# Side-chain requirements of a minibinder against serine acetyltransferase

The target is serine acetyltransferase from the Terrabacteria group.

Target sequence: MIDSKLSLKECISIEKHLYKGIGYKGKIHSYITQCEVGKIVQYMQALRKDEYYSNIKRTPWAKLMNLIFRRKHNRLGIKLGINIPINTFGKGLLIYHSQGIVVHKNARCGEFCKLHGLNCIGNKGIESGSRNTPTIGDNLDLGVGAVIIGGLVLGNNIKVGANTLVCHSFSENDITLVGVPARVLNNNN

Starting binder sequence: VDPELVQILIMGIALLPKNLEKKANGEDDDDEDDEDNFDDDEIQDLIGVIPDLIEVLIEQANN

This is the structural model for those sequences.
């Protein structure tokens, strides 16, 4: 949860470094070329500033700043097809591709998660009136088209294969999930 | 009329000339630490906030 200037600066710095690893070449290059990775970095910074000003004491100044960065977060989100609510991911969120990413406001994901595109992390709809959403550990690697739905728990270092549907809990760490419905990838090959 | 919304509006109006002047001089915001130093998209959103706040205040006054 980003609730201090230090945590905001740290998160933005870490994420900017991660995006350089996948082709981000800075603000000026992004402005001139209008490249995808540059737009995603702008989205991430708007998301984190929206988080920060939402989480600190709500002075008139904080409310003004939150209006500005929430508008940017929302506007870029619609343009990129990315809907990631505030306070759903820890620091170091790496988004490889825009378009078709939807995360429920009550989802909770750890640090250094990776989203490859066409992902949903949300509830299962009506489940006995439940509003349960996923709780996921650190270092999730969510393959393109993978979906996680329901009031479930995932451990740390979970890799989810492309087009995999996760609808059950997997509390074990360091596993790979594949299939519809998801199962642990067999070590027997 | 909500006095806090009036205060937010006044703050937004005060920020706009400063940031438009920075943009005209080609000073893009490379310093992420400066809360009131906006990039082009953030200036656009600041411009958009001002009339929206005025509309809300007008609706409150006509309440």
């Amino acid at each position: 949860m980003i609730d201090s200037k230090l945590s905001l600066k740290e998160c933005i710095s870490i994420e900017k470094h991660l995006y350089k690893g996948i082709g981000y070449k800075g603000k000026i290059h992004s402005y001139i070329t209008q490249c995808e990775v540059g737009k995603i970095v702008q989205y991430m910074q708007a998301l984190r500033k929206d988080e920060y000003y939402s989480n600190i004491k709500r002075t008139p100044w904080a409310k003004l700043m939150n209006l500005i960065f929430r508008r940017k977060h929302n506007r870029l989100g619609i343009k990129l097809g990315i809907n990631i609510p505030i306070n759903t991911f820890g620091k170091g969120l790496l988004i490889y591709h825009s378009q078709g990413i939807v995360v429920h406001k009550n989802a909770r994901c750890g640090e250094f998660c990776k989203l490859h595109g066409l992902n949903c992390i949300g509830n299962k709809g009506i489940e006995s009136g439940s509003r349960n959403t996923p709780t996921i550990g650190d270092n999730l690697d969510l393959g393109v088209g993978a979906v996680i739905i329901g009031g479930l728990v995932l451990g740390n270092n979970i890799k989810v294969g492309a087009n995999t549907l996760v609808c059950h809990s997997f509390s074990e760490n360091d596993i790979t999930l594949v299939g519809v419905p998801a199962r642990v990838l067999n070590n027997n090959n | 009329v909500d006095p806090e919304l009036v205060q937010i509006l006044i703050m937004g109006i005060a920020l706009l000339p400063k940031n438009l002047e920075k943009k005209a001089n080609g000073e893009d915001d490379d310093d992420e630490d400066d809360e009131d130093n906006f990039d082009d998209d953030e200036i656009q959103d600041l411009i958009g906030v001002i009339p929206d706040l005025i509309e809300v205040l007008i609706e409150q006054a006509n309440n």

All structures and binding outcomes described here are computational predictions, and none has been measured experimentally.

## The second helix and the preceding loop

The first mutant carries p.Asp45Tyr/p.Val49His. In the starting binder, the initial reference, Asp45 rests against target Arg71 and Lys72 and forms a salt bridge with Arg75, while Val49 contacts target Leu67 and Arg71. For this mutant, predicted association is strongly disfavored relative to the reference. No reliable bound arrangement emerges. Losing either a complementary charge or a compact nonpolar side chain could be responsible.

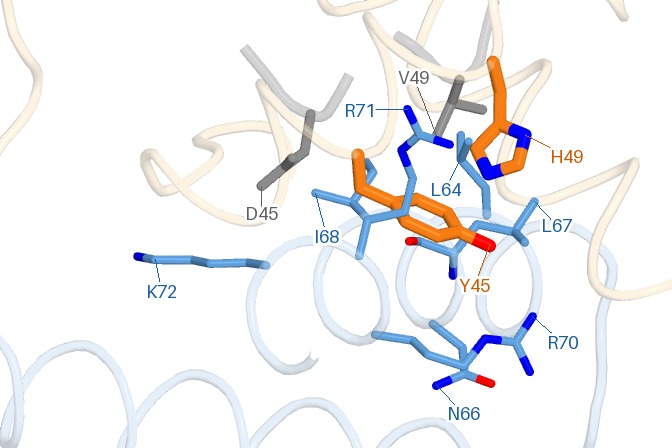
The p.Asp45Tyr/p.Val49His mutant laid onto the reference pose, with old side chains in gray, new ones in orange and target residues, including Leu67, Arg71 and Lys72, in blue. These views use one predicted model apiece and draw its polar contacts as dashes; the text counts only contacts that most of the models share.

The substitution p.Phe38Val shortens a loop residue that lies against target Met65, Ile68 and Phe69. Under this change, predicted binding is worse. The binder cannot be placed with confidence, but valine, short and branched close to the backbone, plausibly fails to reach this hydrophobic patch.

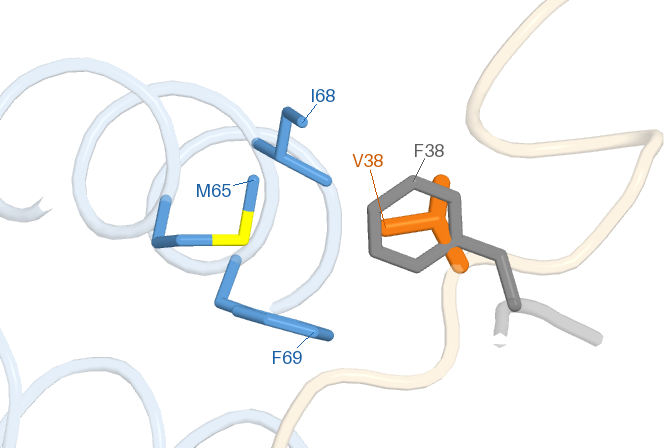
The p.Phe38Val site beside target Met65, Ile68 and Phe69.

The pair p.Asp40Phe/p.Pro51Val alters the second helix, where Asp40 only grazes target Tyr31 and Pro51 has no persistent partner. With these substitutions, the modelled interaction is greatly reinforced, and the mutant becomes the reference. Neither new residue contacts the target steadily, but other contacts shift. Binder Asp39 moves its salt bridge from target Lys72 to Lys27, and binder Asp41 trades packing against Lys72 for a salt bridge with it. Binder Val49 gains target Ile68, while binder Glu4 loses target Pro60. Removing a proline may regularize the helix, and removing an aspartate may ease repulsion in an acidic stretch, although neither substitution can be credited separately.

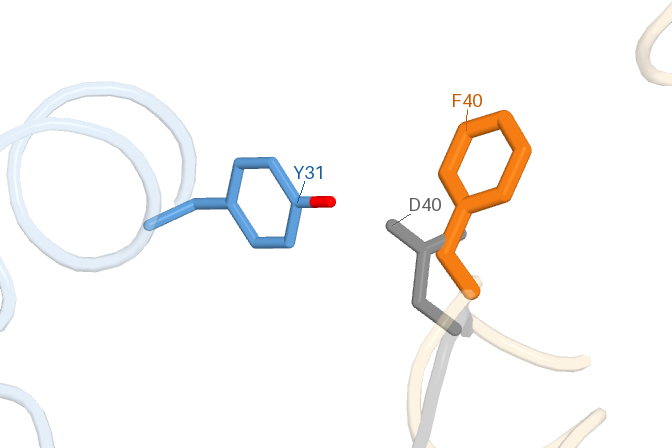
The p.Asp40Phe site with target Tyr31.

Next, p.Glu42Asp is examined, at a residue that lies against target Phe69 and Lys72 and pairs with the lysine's charge. Predicted binding is diminished by it. Asp42 retains the salt bridge and the Phe69 contact but no longer packs along Lys72, which suggests that glutamate's extra methylene group contributes to the fit.

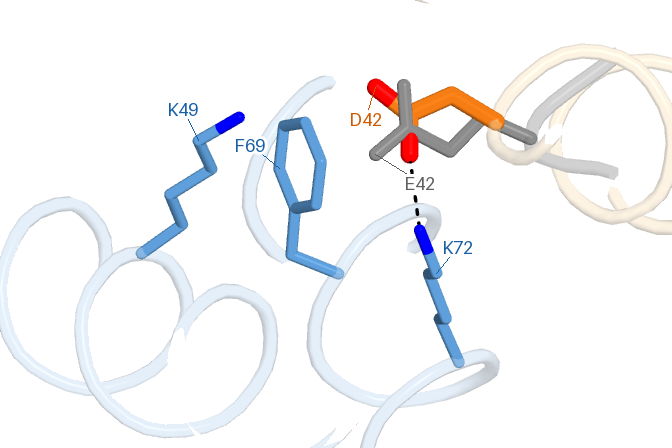
The p.Glu42Asp site among target Lys49, Phe69 and Lys72.

The mutant p.Asp36Glu/p.Val49Phe lengthens a loop residue that contacts target Trp61 and enlarges a helical one seated on target Leu67 and Ile68. Its computed association is strongly disfavored relative to the reference. There is no dependable pose to inspect. A phenyl ring may be too bulky at position 49, though the loop substitution could also contribute.

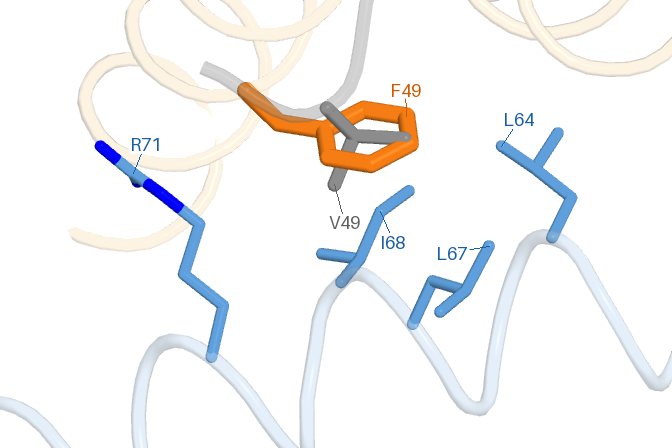
The p.Val49Phe site with target Leu64, Leu67, Ile68 and Arg71.

In p.Asp45Glu/p.Val49Ala, the aspartate that meets target Arg71, Lys72 and Arg75 is lengthened, and the valine on target Leu67 and Ile68 is trimmed. Under this pair, binding is predicted to be much worse. Glu45 adds a salt bridge and a backbone hydrogen bond to target Arg71 and packs against Arg75, whereas Ala49 touches Arg71 in place of the nonpolar residues. Elsewhere, binder Met11 and Glu42 gain target Leu64 and Ile68, respectively, but binder Gln7 loses target Pro60, binder Phe38 loses target Phe69, and binder Asp41 loses its bridge to target Lys72. The added polar contacts may be unable to compensate for lost hydrophobic packing.

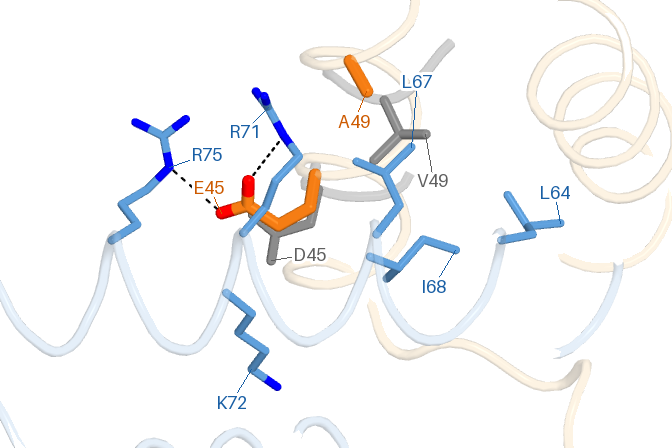
The p.Asp45Glu/p.Val49Ala sites facing target Leu67, Ile68, Arg71, Lys72 and Arg75.

The substitution p.Phe38Leu exchanges the ring lying on target Met65, Ile68 and Phe69 for an aliphatic side chain. Owing to it, the predicted interaction is reinforced, and this mutant becomes the reference. Leu38 keeps steady contact only with Phe69, so the contacts do not explain the gain. Leucine may offer more reach than valine while being easier for the loop to accommodate than phenylalanine.

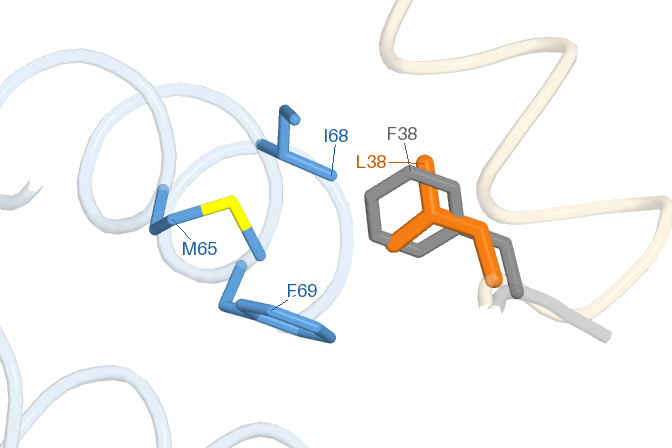
The p.Phe38Leu site beside target Met65, Ile68 and Phe69.

Here p.Asp45Glu is examined alone, replacing the aspartate that rests on target Arg71 and Lys72 and bridges to Arg75. Predicted binding is essentially unaffected, and the reference keeps Asp45. Glu45 adds contact with target Ile68 and a salt bridge to Arg71, while binder Leu38 and Val49 lose target Phe69 and Ile68, respectively. This tolerance points to p.Val49Ala as the likely liability in the earlier pair, although the reference has since changed at position 38.

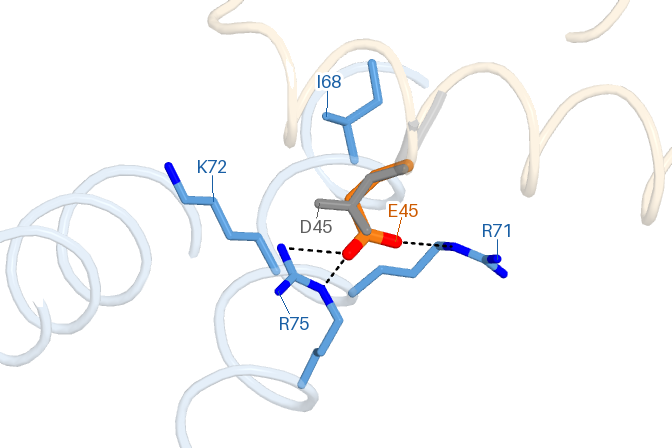
The p.Asp45Glu site with target Ile68, Arg71, Lys72 and Arg75.

## The loop and the first helix

The substitution p.Leu38Asp places a carboxylate where leucine contacts target Phe69. For the binder carrying it, predicted association is strongly disfavored relative to the reference. Its placement on the target is uncertain. Although the target offers basic residues nearby, this patch is nonpolar and probably cannot repay the cost of stripping water from a charge.

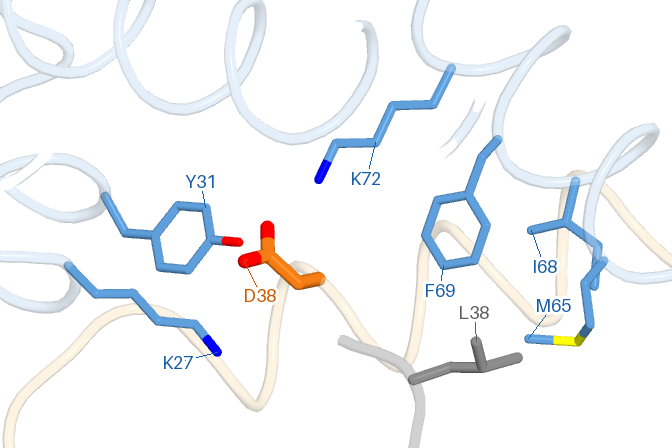
The p.Leu38Asp mutant laid onto the reference pose, near target Lys27, Tyr31, Met65, Ile68, Phe69 and Lys72.

Earlier in the loop, p.Glu32Asp shortens a residue that only brushes target Lys49. Under this substitution, computed binding is about the same, and the reference stands. Asp32 has no lasting partner, and binder Leu38 loses its contact with target Phe69. Side-chain length seems to matter little at so peripheral a site.

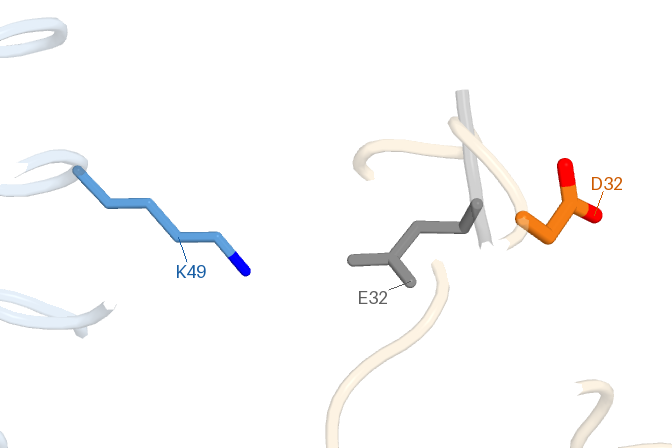
The p.Glu32Asp site with target Lys49.

In the first helix, p.Gly12Ile adds a branched side chain where glycine makes slight contact with target Leu64. As a result, the predicted interaction is severely undermined. No trustworthy complex is obtained. Glycine may allow the helix to approach the target closely, leaving no room for isoleucine.

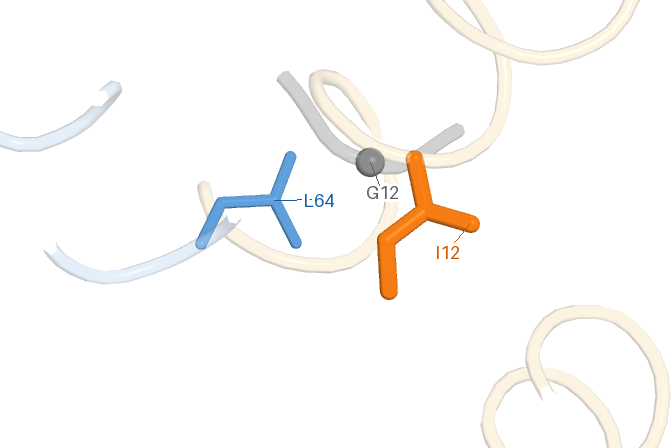
The p.Gly12Ile site opposite target Leu64.

The next mutant, p.Asp31His, concerns a loop residue with no stable target contact. Modelled binding is largely unaffected by it, and it is not carried forward. His31 likewise finds no partner, consistent with an exposed position whose charge is dispensable.

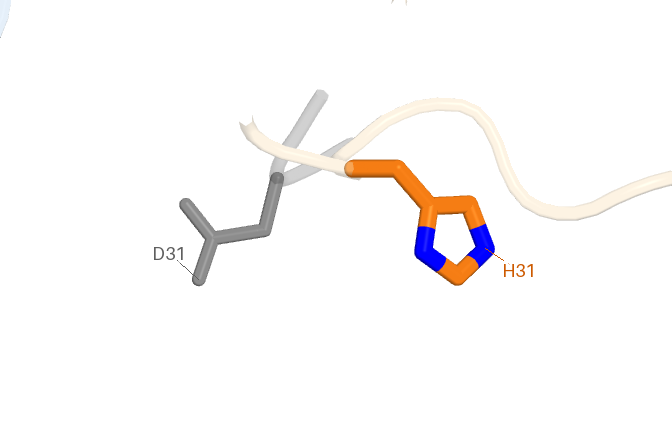
The p.Asp31His site, with the reference binder laid onto the mutant pose and no target residue near enough to draw.

The pair p.Met11Thr/p.Glu42Gln involves both helices. Met11 lies against target Pro60 and Trp61, while Glu42 contacts target Phe69 and forms a salt bridge with Lys72. For this binder, association is predicted to be strongly disfavored relative to the reference. The bound geometry is unresolved. Threonine lacks methionine's nonpolar reach and glutamine lacks glutamate's charge, so either or both could account for the loss.

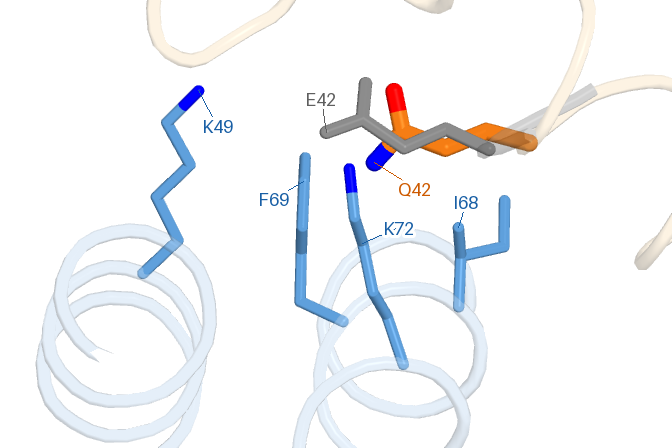
The p.Glu42Gln site among target Lys49, Ile68, Phe69 and Lys72.

The substitution p.Pro17Ala replaces a first-helix proline that makes no sustained contact with the target. Under it, predicted binding is better, and the mutant becomes the reference. Ala17 also lacks a steady partner, and binder Leu38 loosens from target Phe69, so direct contacts offer no explanation. Alanine restores a backbone hydrogen-bond donor and may stabilize the helix that presents binder Met11 and Leu15.

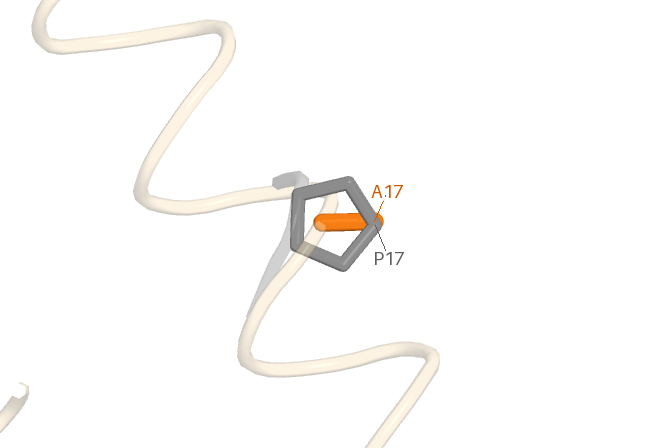
The p.Pro17Ala site, with no target residue near enough to draw.

## The surface around target Phe69 and Arg71

The substitution p.Leu38Arg introduces a long cationic side chain where leucine now only skims target Met65, Ile68 and Phe69. Because of it, the computed interaction is severely undermined. Arg38 retains just a glancing contact with Met65, and binder Glu35 no longer packs against target Tyr53. As with aspartate, charge appears ill suited to this nonpolar patch, and nearby target lysines may additionally repel arginine.

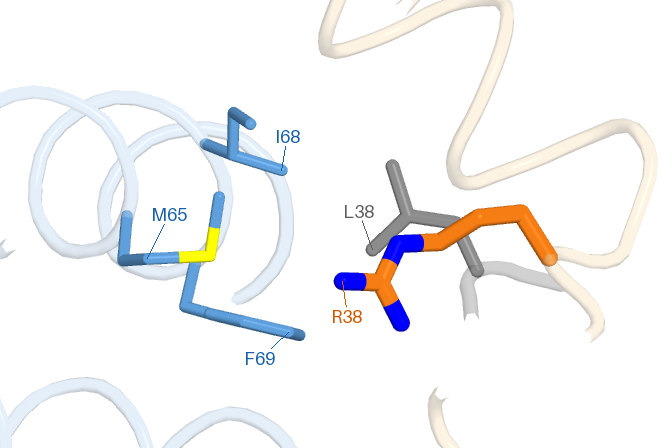
The p.Leu38Arg site beside target Met65, Ile68 and Phe69.

Here p.Asp52Ser is examined, at a second-helix residue that forms a salt bridge with target Arg71. Predicted binding is essentially unaffected by it, and the reference is retained. Ser52 makes only marginal contact with the arginine. The lost bridge probably contributes little, as is common for ion pairs exposed to water.

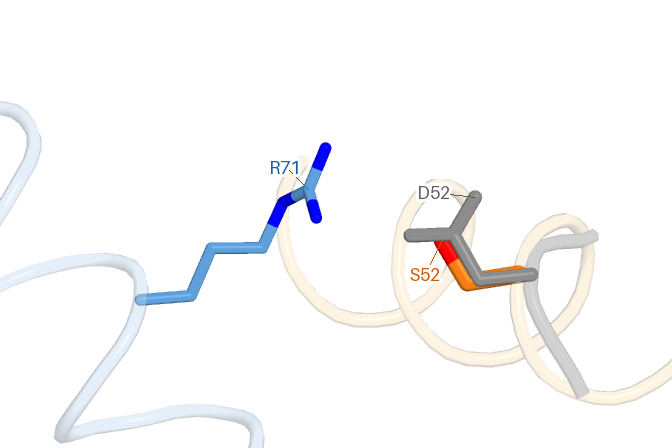
The p.Asp52Ser site with target Arg71.

The substitution p.Glu42His replaces the glutamate that lies on target Phe69 and both packs and pairs with Lys72. For this mutant, predicted association is strongly disfavored relative to the reference. His42 keeps Phe69 but loses Lys72, and binder Glu35 loses its packing on target Tyr53. Together with the smaller penalty for aspartate, this suggests that position 42 needs both negative charge and sufficient reach.

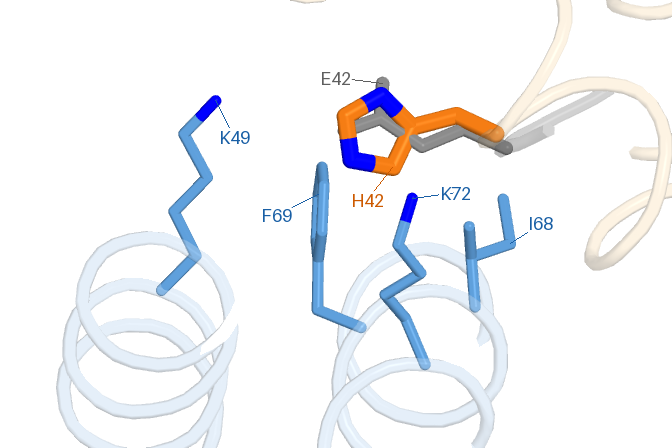
The p.Glu42His site among target Lys49, Ile68, Phe69 and Lys72.

## The interface as a whole

The best design carries p.Pro17Ala/p.Phe38Leu/p.Asp40Phe/p.Pro51Val. It is predicted to bind far better than the starting binder, with a confidently modelled interface.

Final binder sequence: VDPELVQILIMGIALLAKNLEKKANGEDDDDEDDEDNLDFDEIQDLIGVIVDLIEVLIEQANN

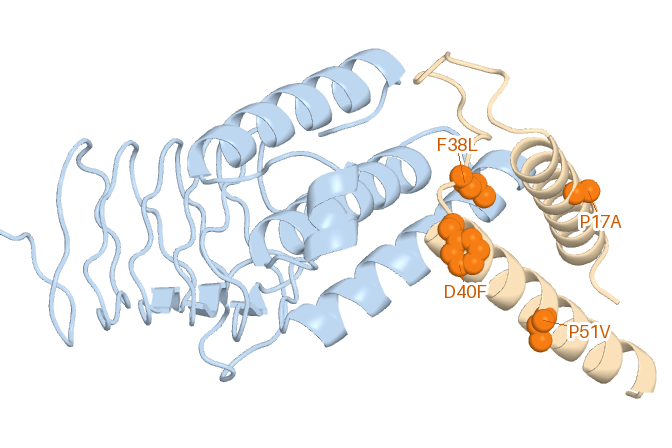
The final complex, with the target in pale blue, the binder in pale orange and side chains that differ from the start as orange spheres.

The predictions favor a binder that covers the target's nonpolar surface and meets the surrounding basic residues with acids. In the first helix, binder Gln7, Ile8, Met11 and Leu15 cover the region of target Pro60, Trp61 and Leu64. In the second, binder Leu46 and Val49 cover target Leu67 and Ile68. Binder Glu4, Asp33, Glu35 and Asp39 pair with target Lys63, Lys9, Lys5 and Lys27, respectively, while binder Asp41, Glu42 and Asp45 engage target Lys72 and Arg75. Many of these roles rest on modelled contacts alone.

The clearest predicted preferences in the binder are for glutamate at 42, leucine at 38 and glycine over a bulky residue at 12. Valine appears preferable at 49, although it is never varied alone. Position 45 accepts either acid, and positions 31, 32 and 52 tolerate the substitutions tried. Away from the contact surface, the predictions favor replacing helical proline at 17, and possibly at 51. They argue against charge or a short side chain at 38, bulk at 12, a shortened or neutral residue at 42, and probably any marked change of size at 49.